# Redesigning a minibinder against a DUF222 domain-containing protein

Our target was a DUF222 domain-containing protein, or possibly one domain of it: MNHYAIRVRDHWTQHAPERMAALEDPERFFSDLGAQIAAEVSDLAGRLEENPALSVEMRRSSGQTYLKDASRRMTARKIAEEVMMNQHLAWAGDPSLPLDQAREEWEQTRASDENLIAWAERAQDSPYPMHSTVELEDKATEWALPTEFLLGLLEAEIPREYLEANREVLAEAATIRFLREVH

We began with this 71-residue minibinder: SKIIAVFQDGNDNITIYRLDNLIIIVVAKRDGNGKIKYYTLVYDKKEDKVYYEVEDEKIFKFMIRILKAFL

This is the structural model for those sequences.
């Protein structure tokens, strides 16, 4: 059993003991999961190691001339380990993971997508342009929507139908706005 | 260097990680067989430059929208 397997098992023991107790073969389950995590870390580290930005930043951070490939590989592996372990610990935890609960609470209090419909309808009913380019870009930033999406909404015959046809774009925007909240 | 945010949406995971002047975004998508496809994007704040290796235009646009939300 590798150290990834040990960390996840210890996390389940502390935070999800009922899930732990439900396992038919805990030793095999965590051994297999640990091997899976090791493979995922290796793959992600390889992708990160090949990214030119990491090489440039390593030179800046050292305060010296270029560091050797070994240092770059160690840093890429460290990042990949942190990313993968955090992902697996987030999934292994009890359903009470604070981020999921915070998302649900945020969804109940966030600005409704109805506000976008009302905004578009008011602009369409106006005899004059309602928004400058800057105002439109600011609204796109506020809602985490592409500016061209808002332009399409303003030009739609029926703004409500436009939003209903594009639920995935709205869902992605809501996710991005929530990520901004927890940052 | 720290993880800034982690979000899980069904089989998808979004991790945002900061290393000095870099913002690193990792999107992990799990398929029905449990295999993971990773999409990475790195932004260098000092050079104001995006480095990415994403074949899928839809995922790239999504990752750019995530990046903009954290600038």
């Amino acid at each position: 059993m590798n150290h990834y397997a040990i960390r996840v098992r210890d996390h389940w023991t502390q935070h999800a003991p009922e899930r732990m107790a439900a396992l038919e073969d805990p030793e095999r389950f965590f051994s297999d999961l640990g091997a899976q995590i090791a493979a995922e870390v290796s793959d992600l580290a390889g992708r990160l190691e090949e990214n030119p930005a990491l090489s440039v930043e390593m030179r800046r951070s050292s305060g010296q001339t270029y560091l050797k490939d070994a240092s770059r590989r160690m840093t890429a592996r460290k990042i990949a380990e942190e990313v993968m372990m955090n992902q697996h610990l987030a999934w292994a935890g009890d359903p009470s993971l604070p981020l999921d609960q915070a998302r649900e609470e945020w969804e109940q209090t966030r600005a409704s997508d109805e506000n976008l419909i009302a905004w578009a309808e008011r602009a369409q009913d106006s005899p004059y342009p309602m928004h400058s380019t800057v105002e439109l870009e600011d609204k796109a930033t506020e809602w985490a929507l592409p500016t061209e999406f808002l332009l399409g909404l303003l030009e739609a015959e029926i703004p409500r139908e436009y939003l209903e046809a594009n639920r995935e774009v709205l869902a992605e925007a809501a996710t991005i706005r929530f990520l901004r909240e927890v940052h | 260097s720290k993880i800034i945010a982690v979000f899980q949406d069904g089989n998808d995971n979004i991790t945002i990680y900061r290393l000095d002047n870099l913002i690193i975004i990792v999107v992990a998508k799990r398929d029905g067989n449990g295999k993971i496809k990773y999409y990475t994007l790195v932004y260098d704040k000092k050079e104001d430059k995006v480095y990415y290796e994403v074949e899928d235009e839809k995922i790239f646009k999504f990752m750019i929208r995530i990046l903009k939300a954290f600038l």

The site was mostly helical, and we can think of it in three parts. On one side, the binder's strands and loops met the target stretch from E40 to R60. In the middle, its first two strands lay against target residues I79 to W91. On the other side, its helix rested along target residues E168 to H183.

Every structure and outcome here was predicted by computation, and none was measured. A script chose the mutations, each time applying them to the best design so far, which I'll call the parent.

Variant 1. Y38Q came out ahead of the starting design in the prediction. On the binder's fourth strand, the tyrosine had leaned on target E40, D43, R47 and M84, whereas glutamine kept only M84. Elsewhere, new contacts formed with target A90, W91 and E57. A smaller, flexible polar side chain may have suited this charged patch better than a ring. This became the parent.

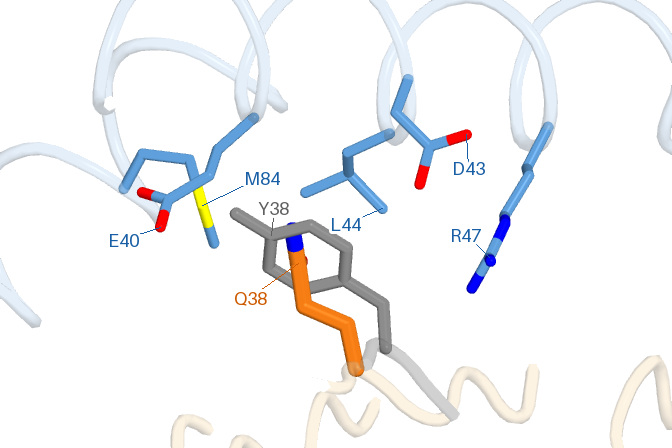
Y38Q beside target E40, D43, R47 and M84, with the old side chain gray, the new one orange and target residues blue. Each close-up shows one of several predicted models, with close polar atoms joined by dashes; only those that persist from model to model count as bonds in the text.

Variant 2. F70L, in the binder's helix, fell behind and was dropped. Phenylalanine had touched both L179 and H183 of the target. Leucine stayed on H183 and added a backbone hydrogen bond there, but lost L179, as did binder I14. Perhaps leucine was too short to cover that hydrophobic spot.

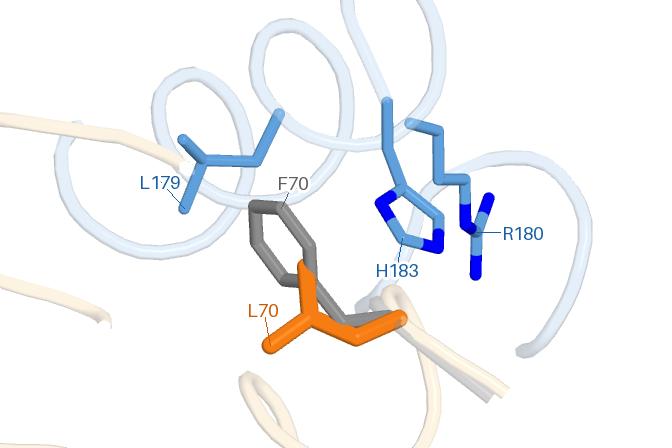
F70L with target L179, R180 and H183.

Variant 3. With T40V, on the fourth strand, the prediction moved ahead, and we had a new parent. Threonine had only grazed target L44 and R47, and valine grazed those and L48. The two side chains are nearly the same shape, so the likely benefit was having a methyl instead of a hydroxyl near the target's leucines.

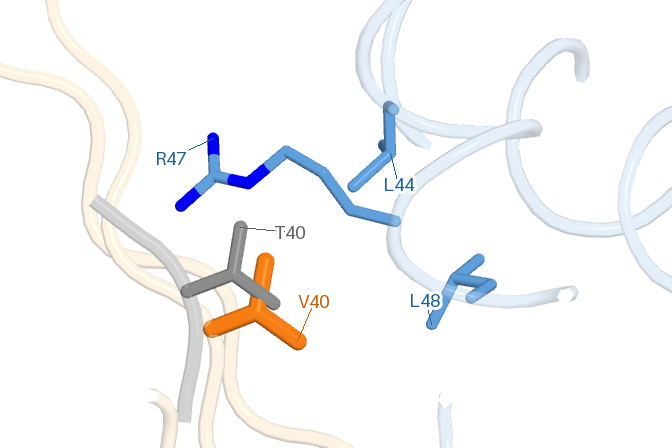
T40V with target L44, R47 and L48.

Variant 4. D12R, N13G and F70M together came out ahead. On the second strand, D12 had lacked a lasting partner, while arginine made salt bridges to target E168 and E172, a natural charge match. Glycine gave up the asparagine's hydrogen bond to target Q87, but the backbone of binder I14 gained one. In the helix, methionine preserved the contacts with target L179 and H183. All three were carried forward, though we can't divide the credit.

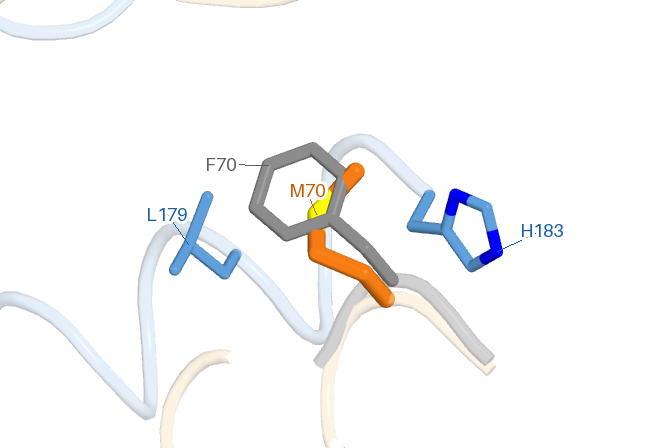
F70M with target L179 and H183.

Variant 5. V6S, on the first strand, finished level with the parent and was not kept. Valine had rested against target N86 and Q87, with a backbone hydrogen bond to P98. Serine replaced these with a hydrogen bond to N86, so a polar gain may have roughly offset the lost packing.

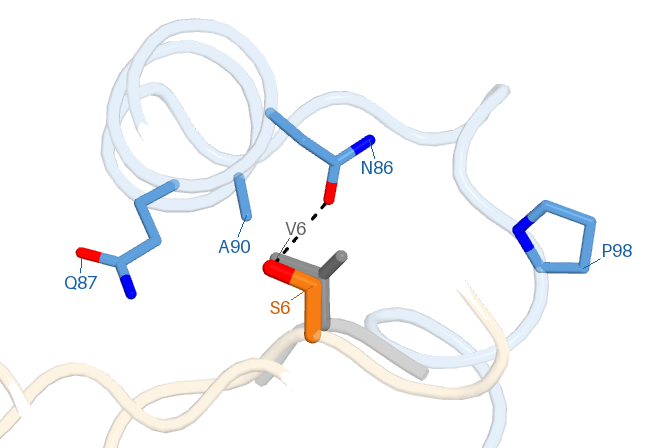
V6S with target N86, Q87, A90 and P98.

Variant 6. K46I made no real difference to the prediction, and the parent stayed. In this binder loop, lysine and isoleucine both lay against target R60, and no other contact changed. The lysine's charge apparently mattered little here.

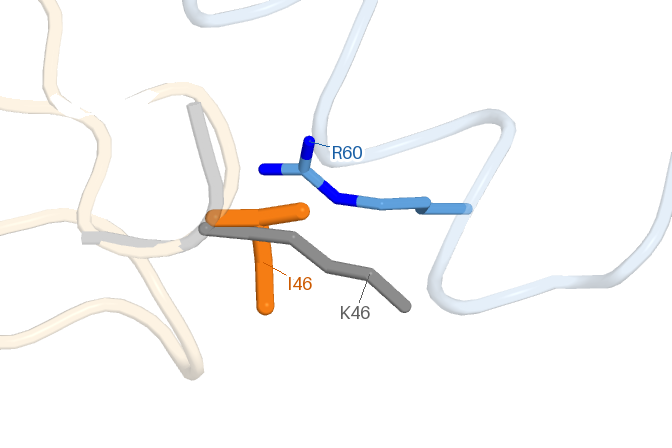
K46I with target R60.

Variant 7. T15S, D20Q and E53L landed far behind and were discarded. On the second strand, threonine had packed against target V83 and hydrogen-bonded to Q87, which serine hardly reached. In the loops, glutamine lost the aspartate's contacts with target E57 and S61, and leucine left target R47 for a faint touch on N51. The whole binder shifted, possibly because several footholds loosened at once.

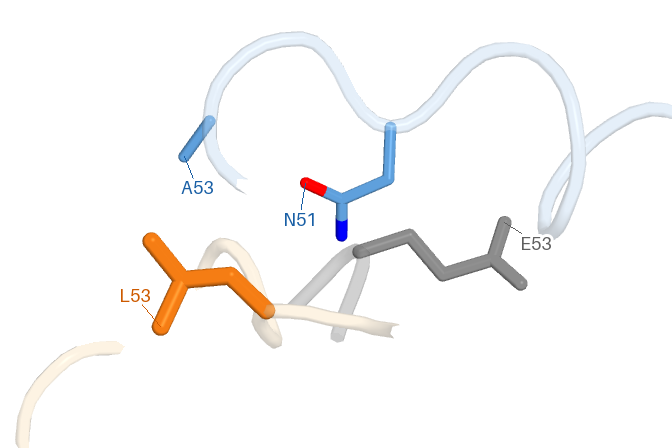
E53L with target N51 and A53, the old binder laid onto the new pose.

Variant 8. The prediction put I14N, L19E, E53K and I66T far behind, so the parent stood. Before mutation, these binder residues had met target Q87, E57, R47 and L179, respectively. Afterward the binder could not be placed reliably, leaving no new contacts to read. We can only suspect the chemistry: glutamate near target E57 and lysine near R47 would bring like charges together, and threonine would offer L179 less hydrophobic surface.

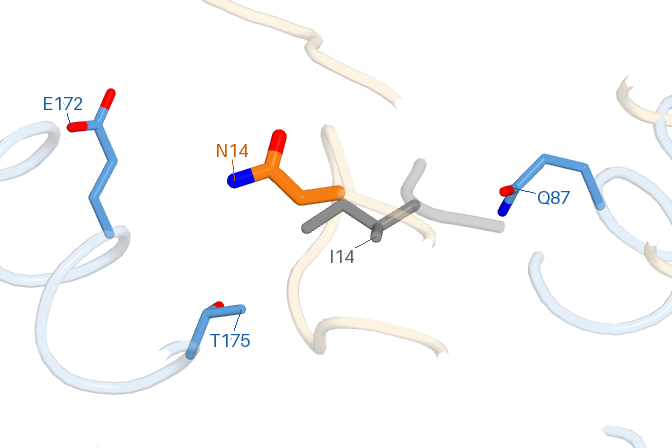
I14N with target Q87, E172 and T175, the variant laid onto the parent's pose.

Variant 9. G13T, L22N and M70L trailed the parent by a wide margin, and none was retained. Where glycine had brushed target Q87, threonine packed against it and hydrogen-bonded to W91. On the third strand, L22 had covered target A53 and E57, while asparagine bonded to the A53 backbone and touched L54. Leucine at binder position 70 again missed target L179. The new polar contacts probably failed to repay the lost hydrophobic ones, although no single mutation can be blamed.

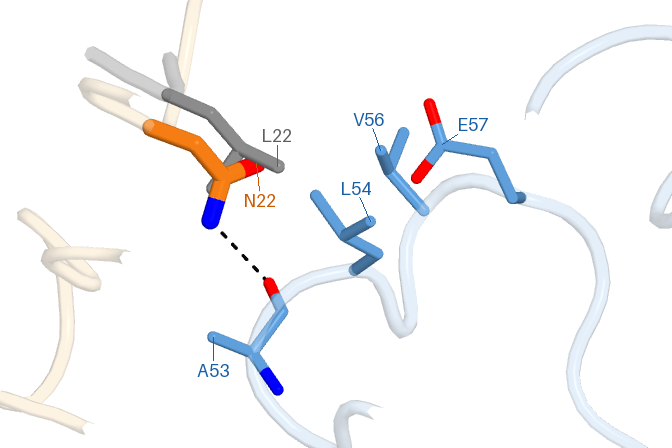
L22N with target A53, L54, V56 and E57.

Variant 10. F62Y, in the helix, came out about even. Phenylalanine had sat against target E172, T175 and I176. Tyrosine kept the first two and hydrogen-bonded to T175, but let go of I176. Either ring seemed acceptable, and the parent kept its phenylalanine.

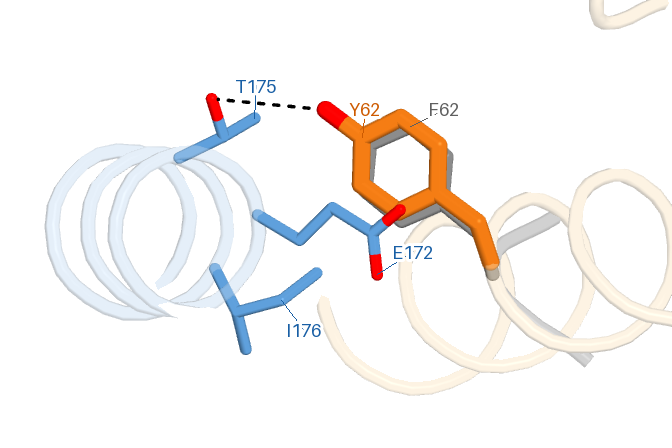
F62Y with target E172, T175 and I176.

Variant 11. Q38A with F62K came out behind, and the pair was set aside. In this parent, Q38 hydrogen-bonded to target D43 and the backbone of E40. Alanine lost those bonds, kept its backbone bond to target R47 and touched L44. Lysine retained target E172 but gave up the ring's contacts with T175 and I176. Either loss could have been responsible.

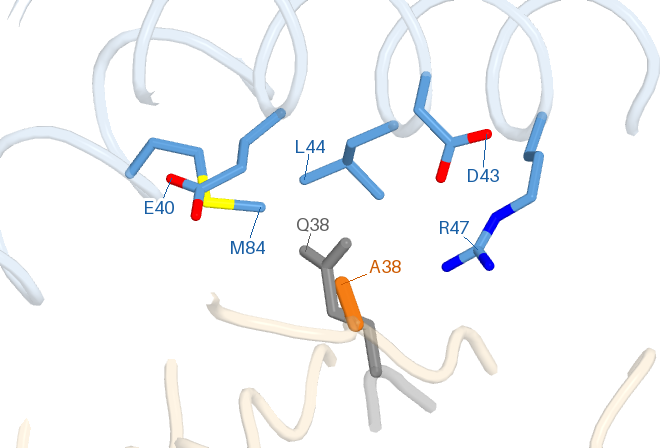
Q38A with target E40, D43, L44 and R47.

Variant 12. Y51I, on the fifth strand, put the design far behind and was rejected. Tyrosine had spanned target P52 and A53, while isoleucine reached only A53. The binder moved, and its first strand lost contacts with target V83, N86 and Q87. Aromatic rings often stack well on proline, so I read this pairing as a likely anchor for the whole pose.

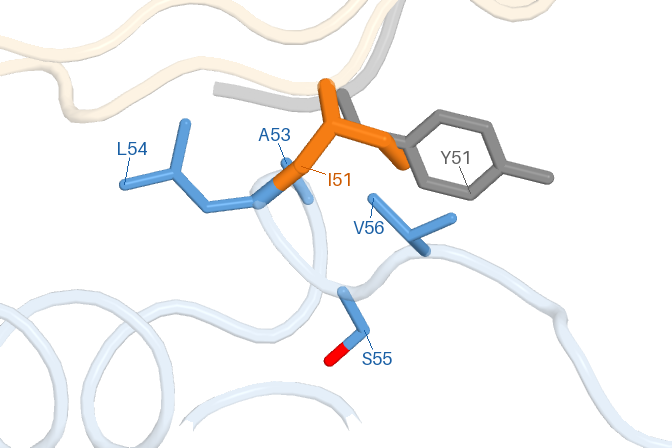
Y51I with target A53, L54, S55 and V56, the old binder laid onto the new pose.

Variant 13. A5S, N21I and R65N ended up behind, leaving the parent in place. On the first strand, serine traded the alanine's contact with target L99 for a hydrogen bond to N86. In a loop, isoleucine could not reproduce the asparagine's hydrogen bond to target E57. In the helix, N65 still touched target I176 but lacked the arginine's bond to the A144 backbone. Those polar losses may have outweighed the gain.

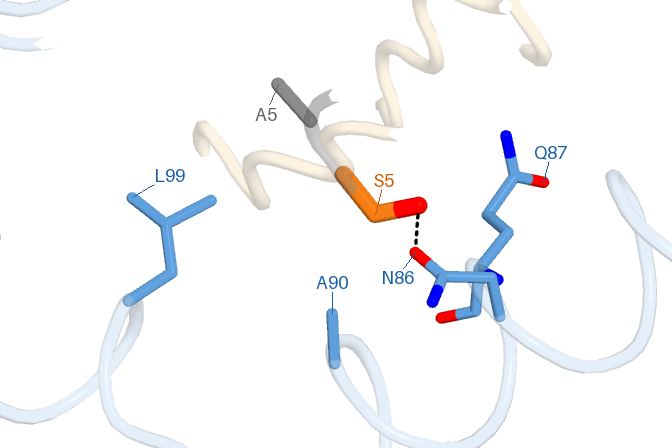
A5S with target N86, Q87, A90 and L99, the old binder laid onto the new pose.

Variant 14. F7E and A28S pulled ahead in the prediction, and both entered the parent. On the first strand, phenylalanine had contacted target R103, T175 and L179, whereas glutamate lay against W91. On the third strand, alanine had had no stable partner, and serine also met target W91. Neighbouring contacts rearranged, with binder V6 reaching target F178. These changes don't clearly explain the gain, or tell us which mutation supplied it.

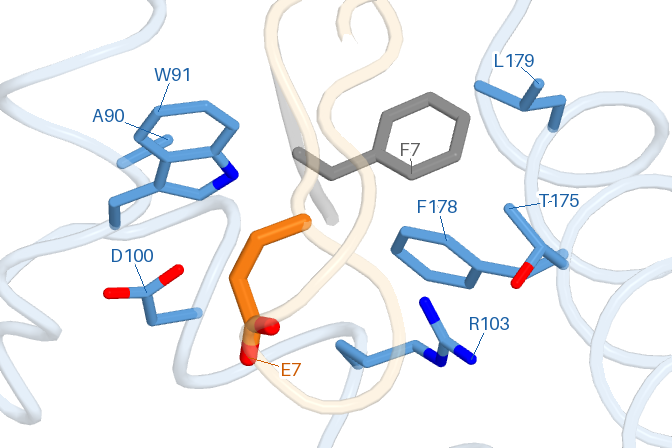
F7E with target W91, R103, T175, F178 and L179.

Variant 15. V6S, G10P, D20G and E53D came out ahead and became the parent. Serine exchanged the valine's packing on target F178 and L179 for a hydrogen bond to N86. In the loops, proline skimmed target W91 and P98, where glycine had made no steady contact, and D20G removed a negative charge near target E57. Binder E53 had no regular partner in the preceding parent, but aspartate formed a salt bridge with target R47. Binder E7 also gained one with target R103. Better charge pairing is a plausible reason, especially as V6S alone had been neutral in an earlier parent, but the effects weren't separated.

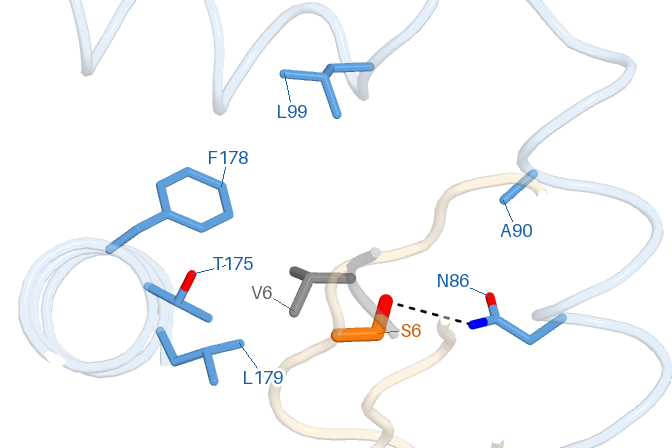
V6S with target N86, A90, L99, F178 and L179.

Variant 16. Q8V, on the first strand, roughly tied with the parent and was not adopted. Glutamine and valine both rested on target Q87 and A90, suggesting that the amide was dispensable. Binder T15 gained hydrogen bonds to target N86 and Q87 without evident benefit.

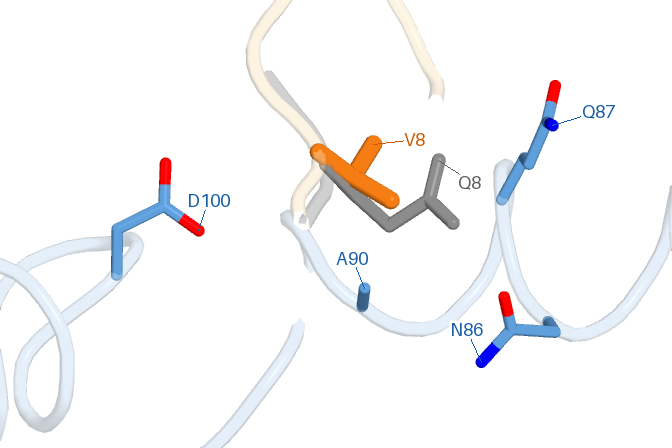
Q8V with target N86, Q87, A90 and D100.

The best design overall was therefore variant 15, which carried V6S, F7E, G10P, D12R, N13G, D20G, A28S, Y38Q, T40V, E53D and F70M. It came out far ahead of the start in the prediction, with a confidently modelled interface.

Here is its sequence: SKIIASEQDPNRGITIYRLGNLIIIVVSKRDGNGKIKQYVLVYDKKEDKVYYDVEDEKIFKFMIRILKAML

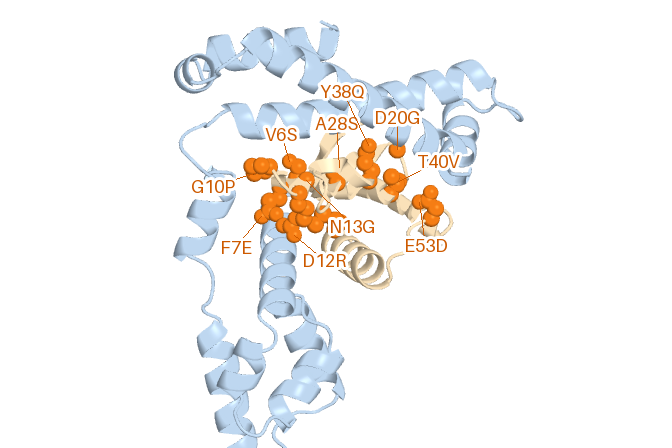
The whole final complex, with the target pale blue, the binder pale orange and side chains that differ from the start as orange spheres.

So what did this target want from a binder? The predictions favored hydrophobic cover on both sides of the site. The clearest case was an aromatic ring at binder position 51 over target P52 and A53, with binder L22 nearby. On the other side, they favored a long nonpolar side chain such as methionine at position 70, joining binder I14, I16 and I66 on target L179. At position 62, either phenylalanine or tyrosine served.

Around those patches, the predictions favored glutamine over tyrosine at binder position 38, and valine over threonine at 40. The best model placed binder T15 on target V83, with hydrogen bonds from binder S6, N21, S28 and R65 to target N86, E57, Q87 and the A144 backbone, respectively. It also matched charges: binder E7 and D53 faced target R103 and R47, binder D44 and E47 faced target R60, and binder K58 and R65 faced target E168 and E172. Most of these pairings were never tested singly, so they are softer advice.

What the predictions disfavored was isoleucine in place of the ring at 51, or leucine at 70. The grouped mutations also suggested avoiding polar residues at binder positions 22 and 66, and like charges beside target R47 and E57.